# Shaping a nanobody against a glutathione S-transferase domain protein

The target is a glutathione S-transferase N-terminal domain-containing protein from Sphingomonadaceae: MNMSEFRPVLYLKASCPFCLKVAAFLCEADLLDGCDMREFWPGDEREQPIRAELAAHLETVTLPAMQYAPDAYMTESDAIIQHFAEQSGIDPDALPFFQYVVSGPMRRMREQFMEIRRLSQEAVPVA

The starting binder is a nanobody: QVQLQESGGGLVQAGGSLRLSCTTSGRFTGDGLVSWFRQAPGEEREFVGAIDWVSDFTYYADSVKGRFTISRDNAKNTFYLQMNSLKTEDTAVYYCAASSDTMDDDPKLYAYWGQGTQVTVSS

The predicted pose of the binder on its target:
């Protein structure tokens, strides 16, 4: 398969907010139809084969991940989004739904997670 | 795509202070963490602390809580680790790392790493 005909393969973990971030961008940018999507739920039959494939090509296996050329893989949701943004000329900062997702619910989720960590550190018992 | 460079390491006496810098280049989009890790010879990388680069919320490993503080300067694309009341057991190579896809302290979840800066605390 030559590089000009390669369809990117996106590897997604269900319920993963970083995978949602990639999907939201691709959907609003109208790029989703150009990708093959391979999703697993934690613990289902697809998880182990997907992680094994990724581990053969990536030092760190995290989701989302993408195969963007025959032997080329990457991770990190923002790097994946940047890859498509550069190829398409679409500016993620100009996409209002994508920006709402990133700057609203996802940011709030991260803040709440960090607050839980802060509260857990403050709850250390006095001996 | 994101490049990190630590600086500010050196030799310092126990009880002293040192400030490390992590200068970032490339594009940070959306939410993410900048975290500090350290590694003594023959040991695994140990989490030190993290800052969410959007909210500036910070948290720390128990071993450094109250002595170390993470901050940033957006104008300079730089994150700082202020280390006070240093102990000989703080001797290590200090790394900054970044990821947009983790809220965890596991070094295996970070995609971007600096080359490290040596901190040596003498008694």
């Amino acid at each position: 398969m030559n590089m000009s005909e390669f369809r990117p393969v996106l590897y997604l973990k269900a319920s993963c907010p970083f995978c949602l971030k990639v999907a939201a961008f691709l959907c609003e940018a109208d790029l989703l139809d150009g990708c093959d999507m391979r999703e697993f739920w934690p613990g289902d039959e697809r998880e182990q084969p997907i992680r094994a494939e990724l581990a053969a090509h990536l030092e760190t296996v995290t989701l989302p991940a993408m195969q963007y050329a025959p032997d080329a893989y990457m991770t990190e949701s923002d790097a994946i989004i940047q890859h498509f943004a550069e190829q398409s000329g679409i500016d993620p900062d100009a996409l209002p739904f994508f920006q709402y997702v990133v700057s609203g619910p996802m940011r709030r989720m991260r803040e709440q997670f960090m607050e839980i960590r802060r509260l857990s550190q403050e709850a250390v018992p006095v001996a | 795509q994101v490049q990190l460079q630590e600086s500010g390491g050196g030799l310092v006496q126990a009880g002293g202070s040192l400030r490390l810098s992590c200068t970032t280049s490339g594009r940070f989009t959306g939410d993410g963490l900048v975290s500090w890790f350290r590694q003594a010879p023959g040991e695994e990388r140990e989490f030190v602390g993290a800052i969410d680069w959007v909210s500036d919320f910070t948290y720390y490993a128990d071993s450094v809580k109250g002595r170390f503080t993470i901050s940033r300067d957006n104008a300079k694309n730089t994150f700082y680790l202020q280390m006070n009341s240093l102990k000989t057991e703080d001797t290590a190579v200090y790394y900054c790392a970044a990821s947009s896809d983790t809220m965890d302290d596991d070094p295996k979840l970070y995609a971007y790493w600096g080359q490290g800066t040596q901190v040596t605390v003498s008694s």

The site is largely helical. Target Glu76, Ser77 and Asp78 form a polar stretch, Phe18, Phe113 and Met114 offer nonpolar surface, and Arg107, Arg110 and Arg117 supply positive charge. The nanobody meets them with its three binding loops, CDR1, CDR2 and CDR3.

All structures and effects on binding here are computed, and none has been tested experimentally. Each variant mutates the template, the best binder so far. Numbering is sequential along each chain and follows no antibody scheme.

## CDR3 and the target's loops

What does Lys108Asn do?

Prediction: The variant is much less likely to bind, by the model. Binder Lys108 only grazes target Thr60 and Thr62, yet the variant cannot be placed reliably. Such light contacts do not explain the loss.

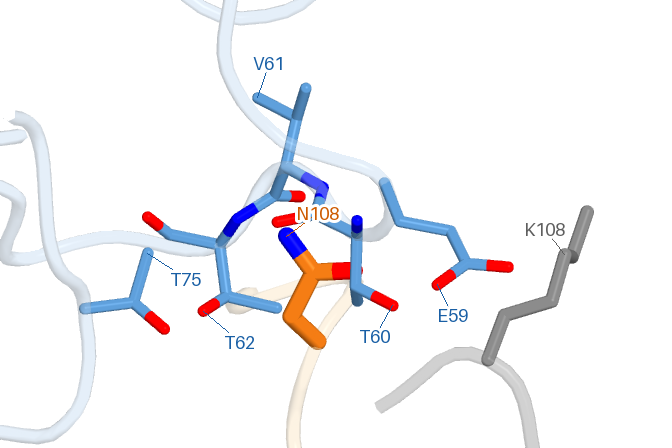
Lys108Asn overlaid on the template's pose near target Thr60 and Thr62, with the old side chain gray, the new one orange and target residues blue. The close-ups each come from a single predicted structure, whose polar contacts are dashed; a bond that most other predictions lack is treated as absent in the text.

How does Asp101Arg + Leu109Tyr fare?

Prediction: Predicted affinity falls sharply. Binder Asp101 rests against target Phe18 and Glu76 and hydrogen-bonds to the side chain and backbone of Ser77, while binder Leu109 skims target Thr60 and Thr62. No convincing complex forms. Arginine may be too long for the aspartate's niche, though either mutation could be responsible.

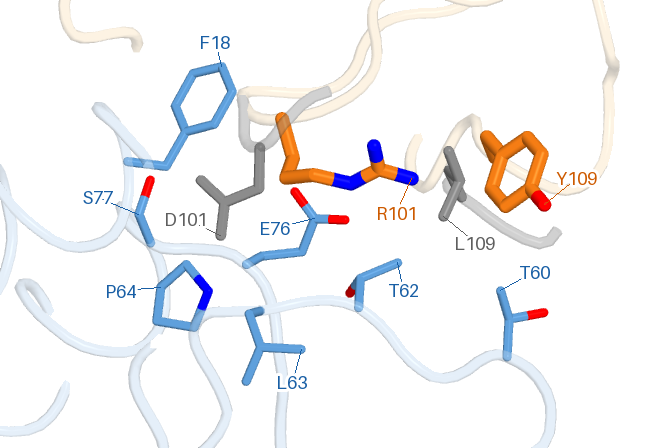
Asp101Arg + Leu109Tyr near target Phe18, Thr62, Glu76 and Ser77.

## CDR1 and CDR2 along the helices

What follows from Asp31Lys + Tyr59Lys?

Prediction: The pair is predicted to be neutral and is not kept. Binder residue 31 trades a salt bridge with target Arg107 for one with Asp93. Binder Lys59 touches target Met114, as tyrosine does, but brings positive charge near Arg117. Gains and costs may cancel.

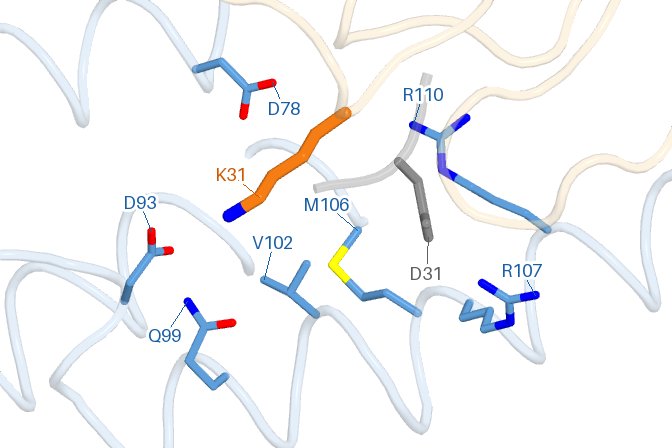
Asp31Lys with target Asp93, Arg107 and Arg110.

What about Thr29Ile + Asp31Phe?

Prediction: This variant is predicted to bind better and becomes the template. Where binder Thr29 hydrogen-bonds to target Asp78, Ile29 nestles against target Asp78, Ile81 and Phe98, its backbone bonding to Lys21 and Asp78. Binder Phe31 gives up the salt bridge and lies against target Phe18, Met106 and Arg110. Burying more nonpolar surface plausibly helps, but neither mutation can be credited alone.

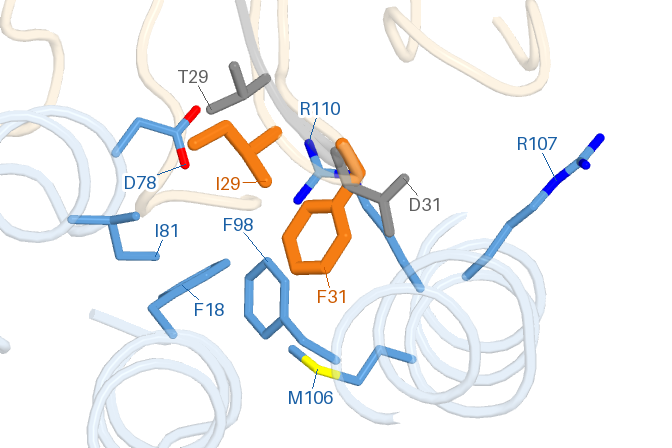
Thr29Ile + Asp31Phe among target Phe18, Ile81, Phe98 and Met106.

Does Tyr59Trp change anything?

Prediction: Predicted affinity rises, and the mutation is carried forward. Binder Tyr59 contacts target Met114, Arg117 and Arg118, with a hydrogen bond to Arg117. Tryptophan keeps only the packing against Met114 and Arg117, suggesting that a broad ring over these long side chains is worth more than that bond.

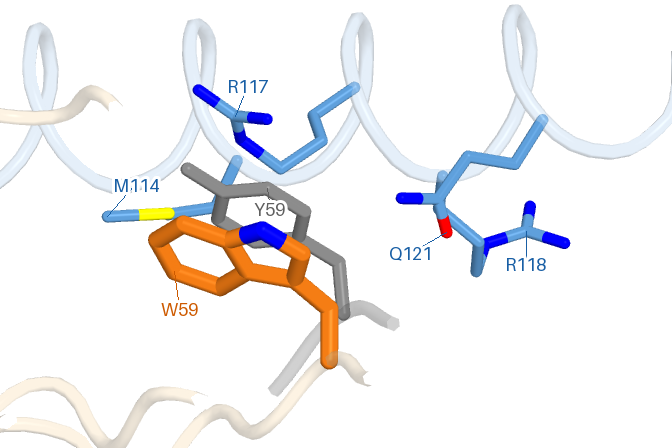
Tyr59Trp beside target Met114, Arg117 and Arg118.

## The polar stretch and the charged helical face

How does Asp101Met compare?

Prediction: It is predicted to be strongly deleterious. Methionine removes the charge that binder Asp101 holds close to target Glu76, but cannot reproduce its hydrogen bonds to target Ser77. The model finds no dependable pose, so that polar fit probably outweighs the repulsion.

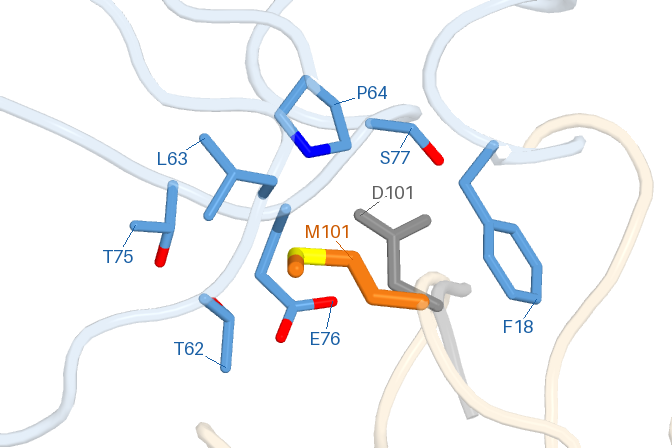
Asp101Met near target Phe18, Glu76 and Ser77.

What happens with Ser55Arg + Asp105Asn?

Prediction: The variant is far inferior by the score. Binder Ser55 hardly reaches target Arg107, whereas Arg55 sits near that like charge while forming a salt bridge with target Glu111. Binder residue 105 only brushes target Arg117 in either form. Making the binder more positive may be costly beside so many arginines.

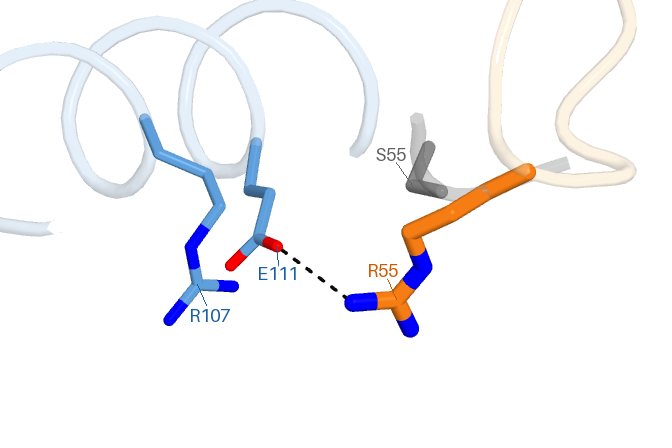
Ser55Arg with target Arg107 and Glu111.

And Ile29Asp + Ser99Arg?

Prediction: Binding is predicted to be much worse. The modeled pose is unreliable, but the template suggests two causes. Binder Asp29 would put charge against nonpolar target Ile81 and Phe98, and a bulky arginine replaces binder Ser99, which hydrogen-bonds to target Glu76.

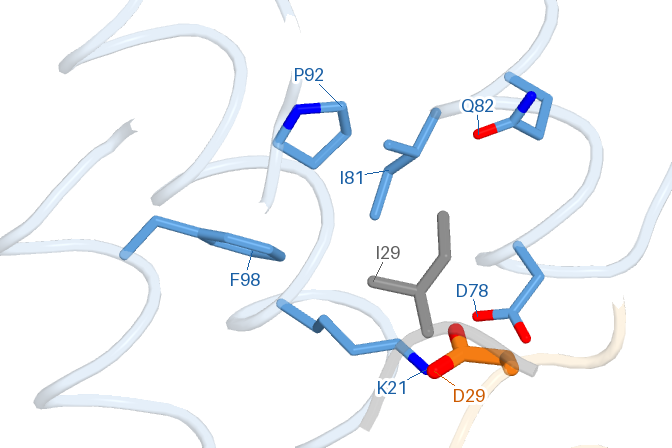
Ile29Asp overlaid on the template's pose near target Asp78, Ile81 and Phe98.

What is the effect of Asp101His?

Prediction: Predicted affinity drops steeply. The binder has no well-defined placement. Histidine can form hydrogen bonds, but its ring may not match the aspartate's geometry against target Ser77.

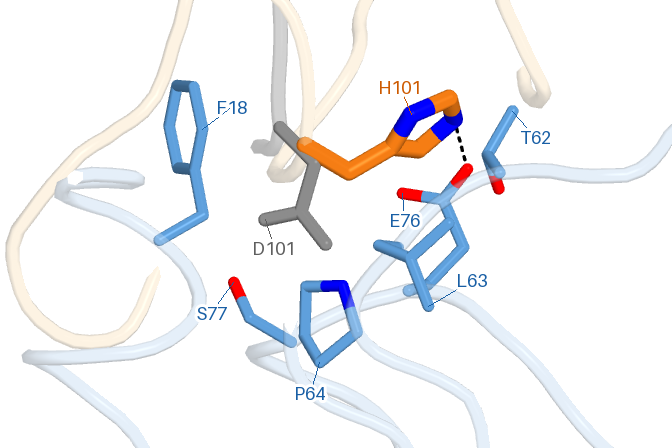
Asp101His beside target Phe18, Glu76 and Ser77.

Where does Gly30Leu + Trp59Tyr land?

Prediction: It is inferior by the score. Binder residue 30 stays peripheral, shifting from target Val102 toward Asp78, and binder Ile29 loses its backbone bond to target Lys21. Binder Tyr59 keeps contact with target Met114 and Arg117 and adds Gln121. The result agrees with the earlier preference for tryptophan, though leucine may contribute.

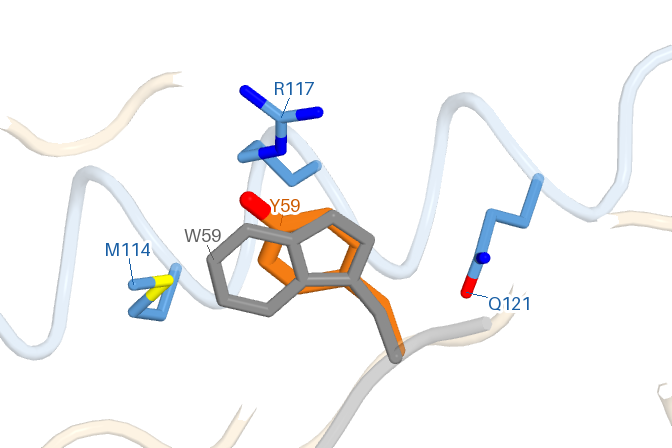
Trp59Tyr with target Met114, Arg117 and Gln121.

What comes of Ser99Tyr + Asp104Tyr?

Prediction: By the model, binding becomes far less likely. In the template, binder Ser99 hydrogen-bonds to target Glu76 and binder Asp104 forms a salt bridge with target Arg117. The variant yields no trustworthy complex, perhaps because of added bulk, the lost charge pair or both.

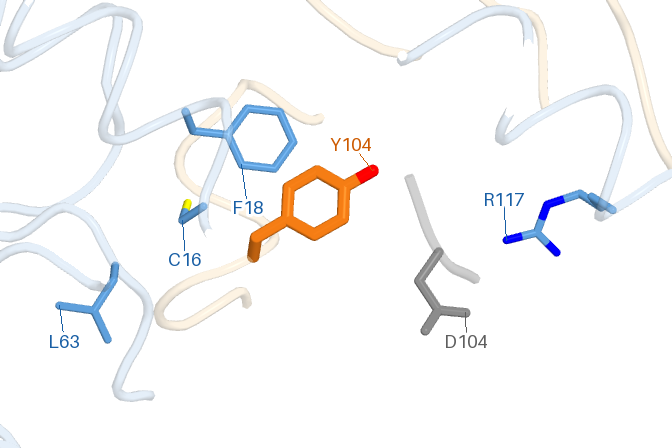
Asp104Tyr overlaid on the template's pose near target Phe18 and Arg117.

## CDR1 and CDR3 around target Arg110 and Glu76

How does the model treat Phe31Tyr + Leu33Asp?

Prediction: The pair is predicted to be highly deleterious. Binder Phe31 now lies against target Met106, Arg107 and Arg110, and binder Leu33 lightly touches target Arg110 and Met114. Greater polarity might disturb this packing or the loop's shape, but the variant's pose is too uncertain to tell.

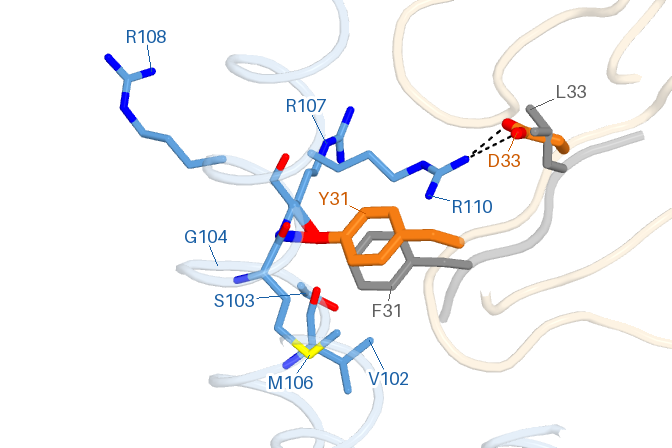
Phe31Tyr + Leu33Asp near target Met106, Arg107 and Arg110.

What does Asp101Gln + Tyr112Asn do?

Prediction: This variant is predicted to bind worse. Binder Gln101 hydrogen-bonds to target Thr62 and nearby backbone, but loses target Phe18 and the bond to Ser77's side chain. Target Glu76 loses its contacts with binder residues 99 and 112. The new bonds apparently fail to compensate.

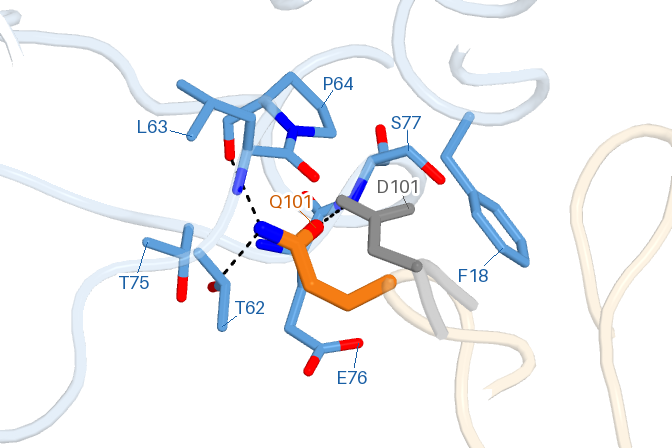
Asp101Gln among target Thr62, Leu63, Pro64, Glu76 and Ser77.

What about Phe31Gly + Tyr112Glu?

Prediction: The pair is predicted to be beneficial and joins the template. Binder Gly31 gives up the ring's packing and just grazes target Arg110, while binder Glu112 lacks the tyrosine's contact with target Glu76. These losses do not explain the gain. Glycine might ease the loop's conformation, but neither mutation is tested alone.

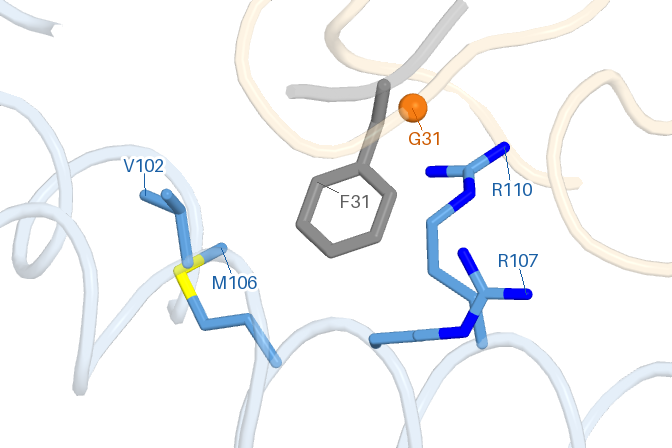
Phe31Gly beside target Met106, Arg107 and Arg110.

How does Gly32Gln + Asp101Ser fare?

Prediction: Predicted affinity falls a long way, so the template stands. Binder residue 32 swaps a backbone hydrogen bond to target Arg110 for a side-chain bond to Asp78. Binder Ser101 still bonds to the backbone of target Ser77, but loses that residue's side chain and Phe18. Either change could account for the drop.

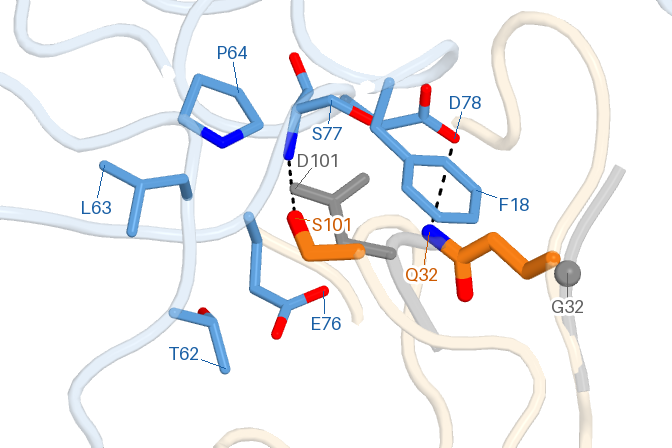
Gly32Gln + Asp101Ser with target Phe18, Glu76, Ser77 and Asp78.

## The whole interface

The best design carries Thr29Ile + Asp31Gly + Tyr59Trp + Tyr112Glu. It is far superior to the start by the score, and its interface is confidently modeled.

Its sequence is: QVQLQESGGGLVQAGGSLRLSCTTSGRFIGGGLVSWFRQAPGEEREFVGAIDWVSDFTWYADSVKGRFTISRDNAKNTFYLQMNSLKTEDTAVYYCAASSDTMDDDPKLYAEWGQGTQVTVSS

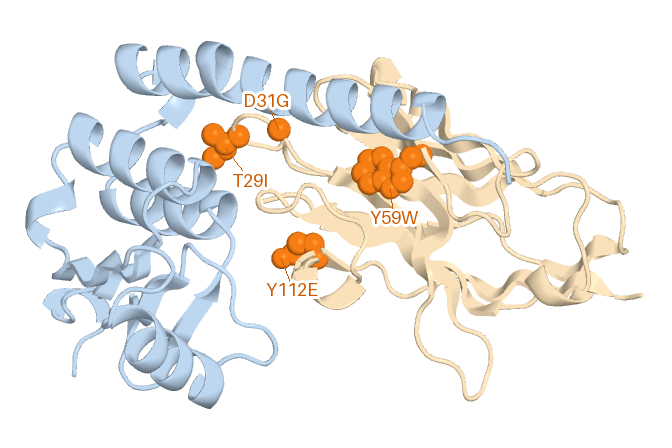
The final complex, with the target pale blue, the binder pale orange and side chains that differ from the start as orange spheres.

The predictions favor a compact polar CDR3 against target Glu76 and Ser77, built from binder Ser99, Ser100 and especially Asp101. Every variant replacing that aspartate fares worse, despite the neighboring like charge.

Around this core, they favor a nonpolar side chain at binder position 29 against target Ile81 and Phe98, and tryptophan at binder position 59 over target Met114 and Arg117. The best design also retains binder Phe57 and Met103 for packing, and Asp52 and Asp104 for salt bridges to target Arg110 and Arg117, though none is tested alone. Binder positions 31 and 112 can do without aromatic rings.

The predictions disfavor replacing binder Lys108 with asparagine. Less certainly, because the mutations come in pairs, they also disfavor bulk at binder positions 32 and 99, negative charge at 29 and 33, and arginine at 55.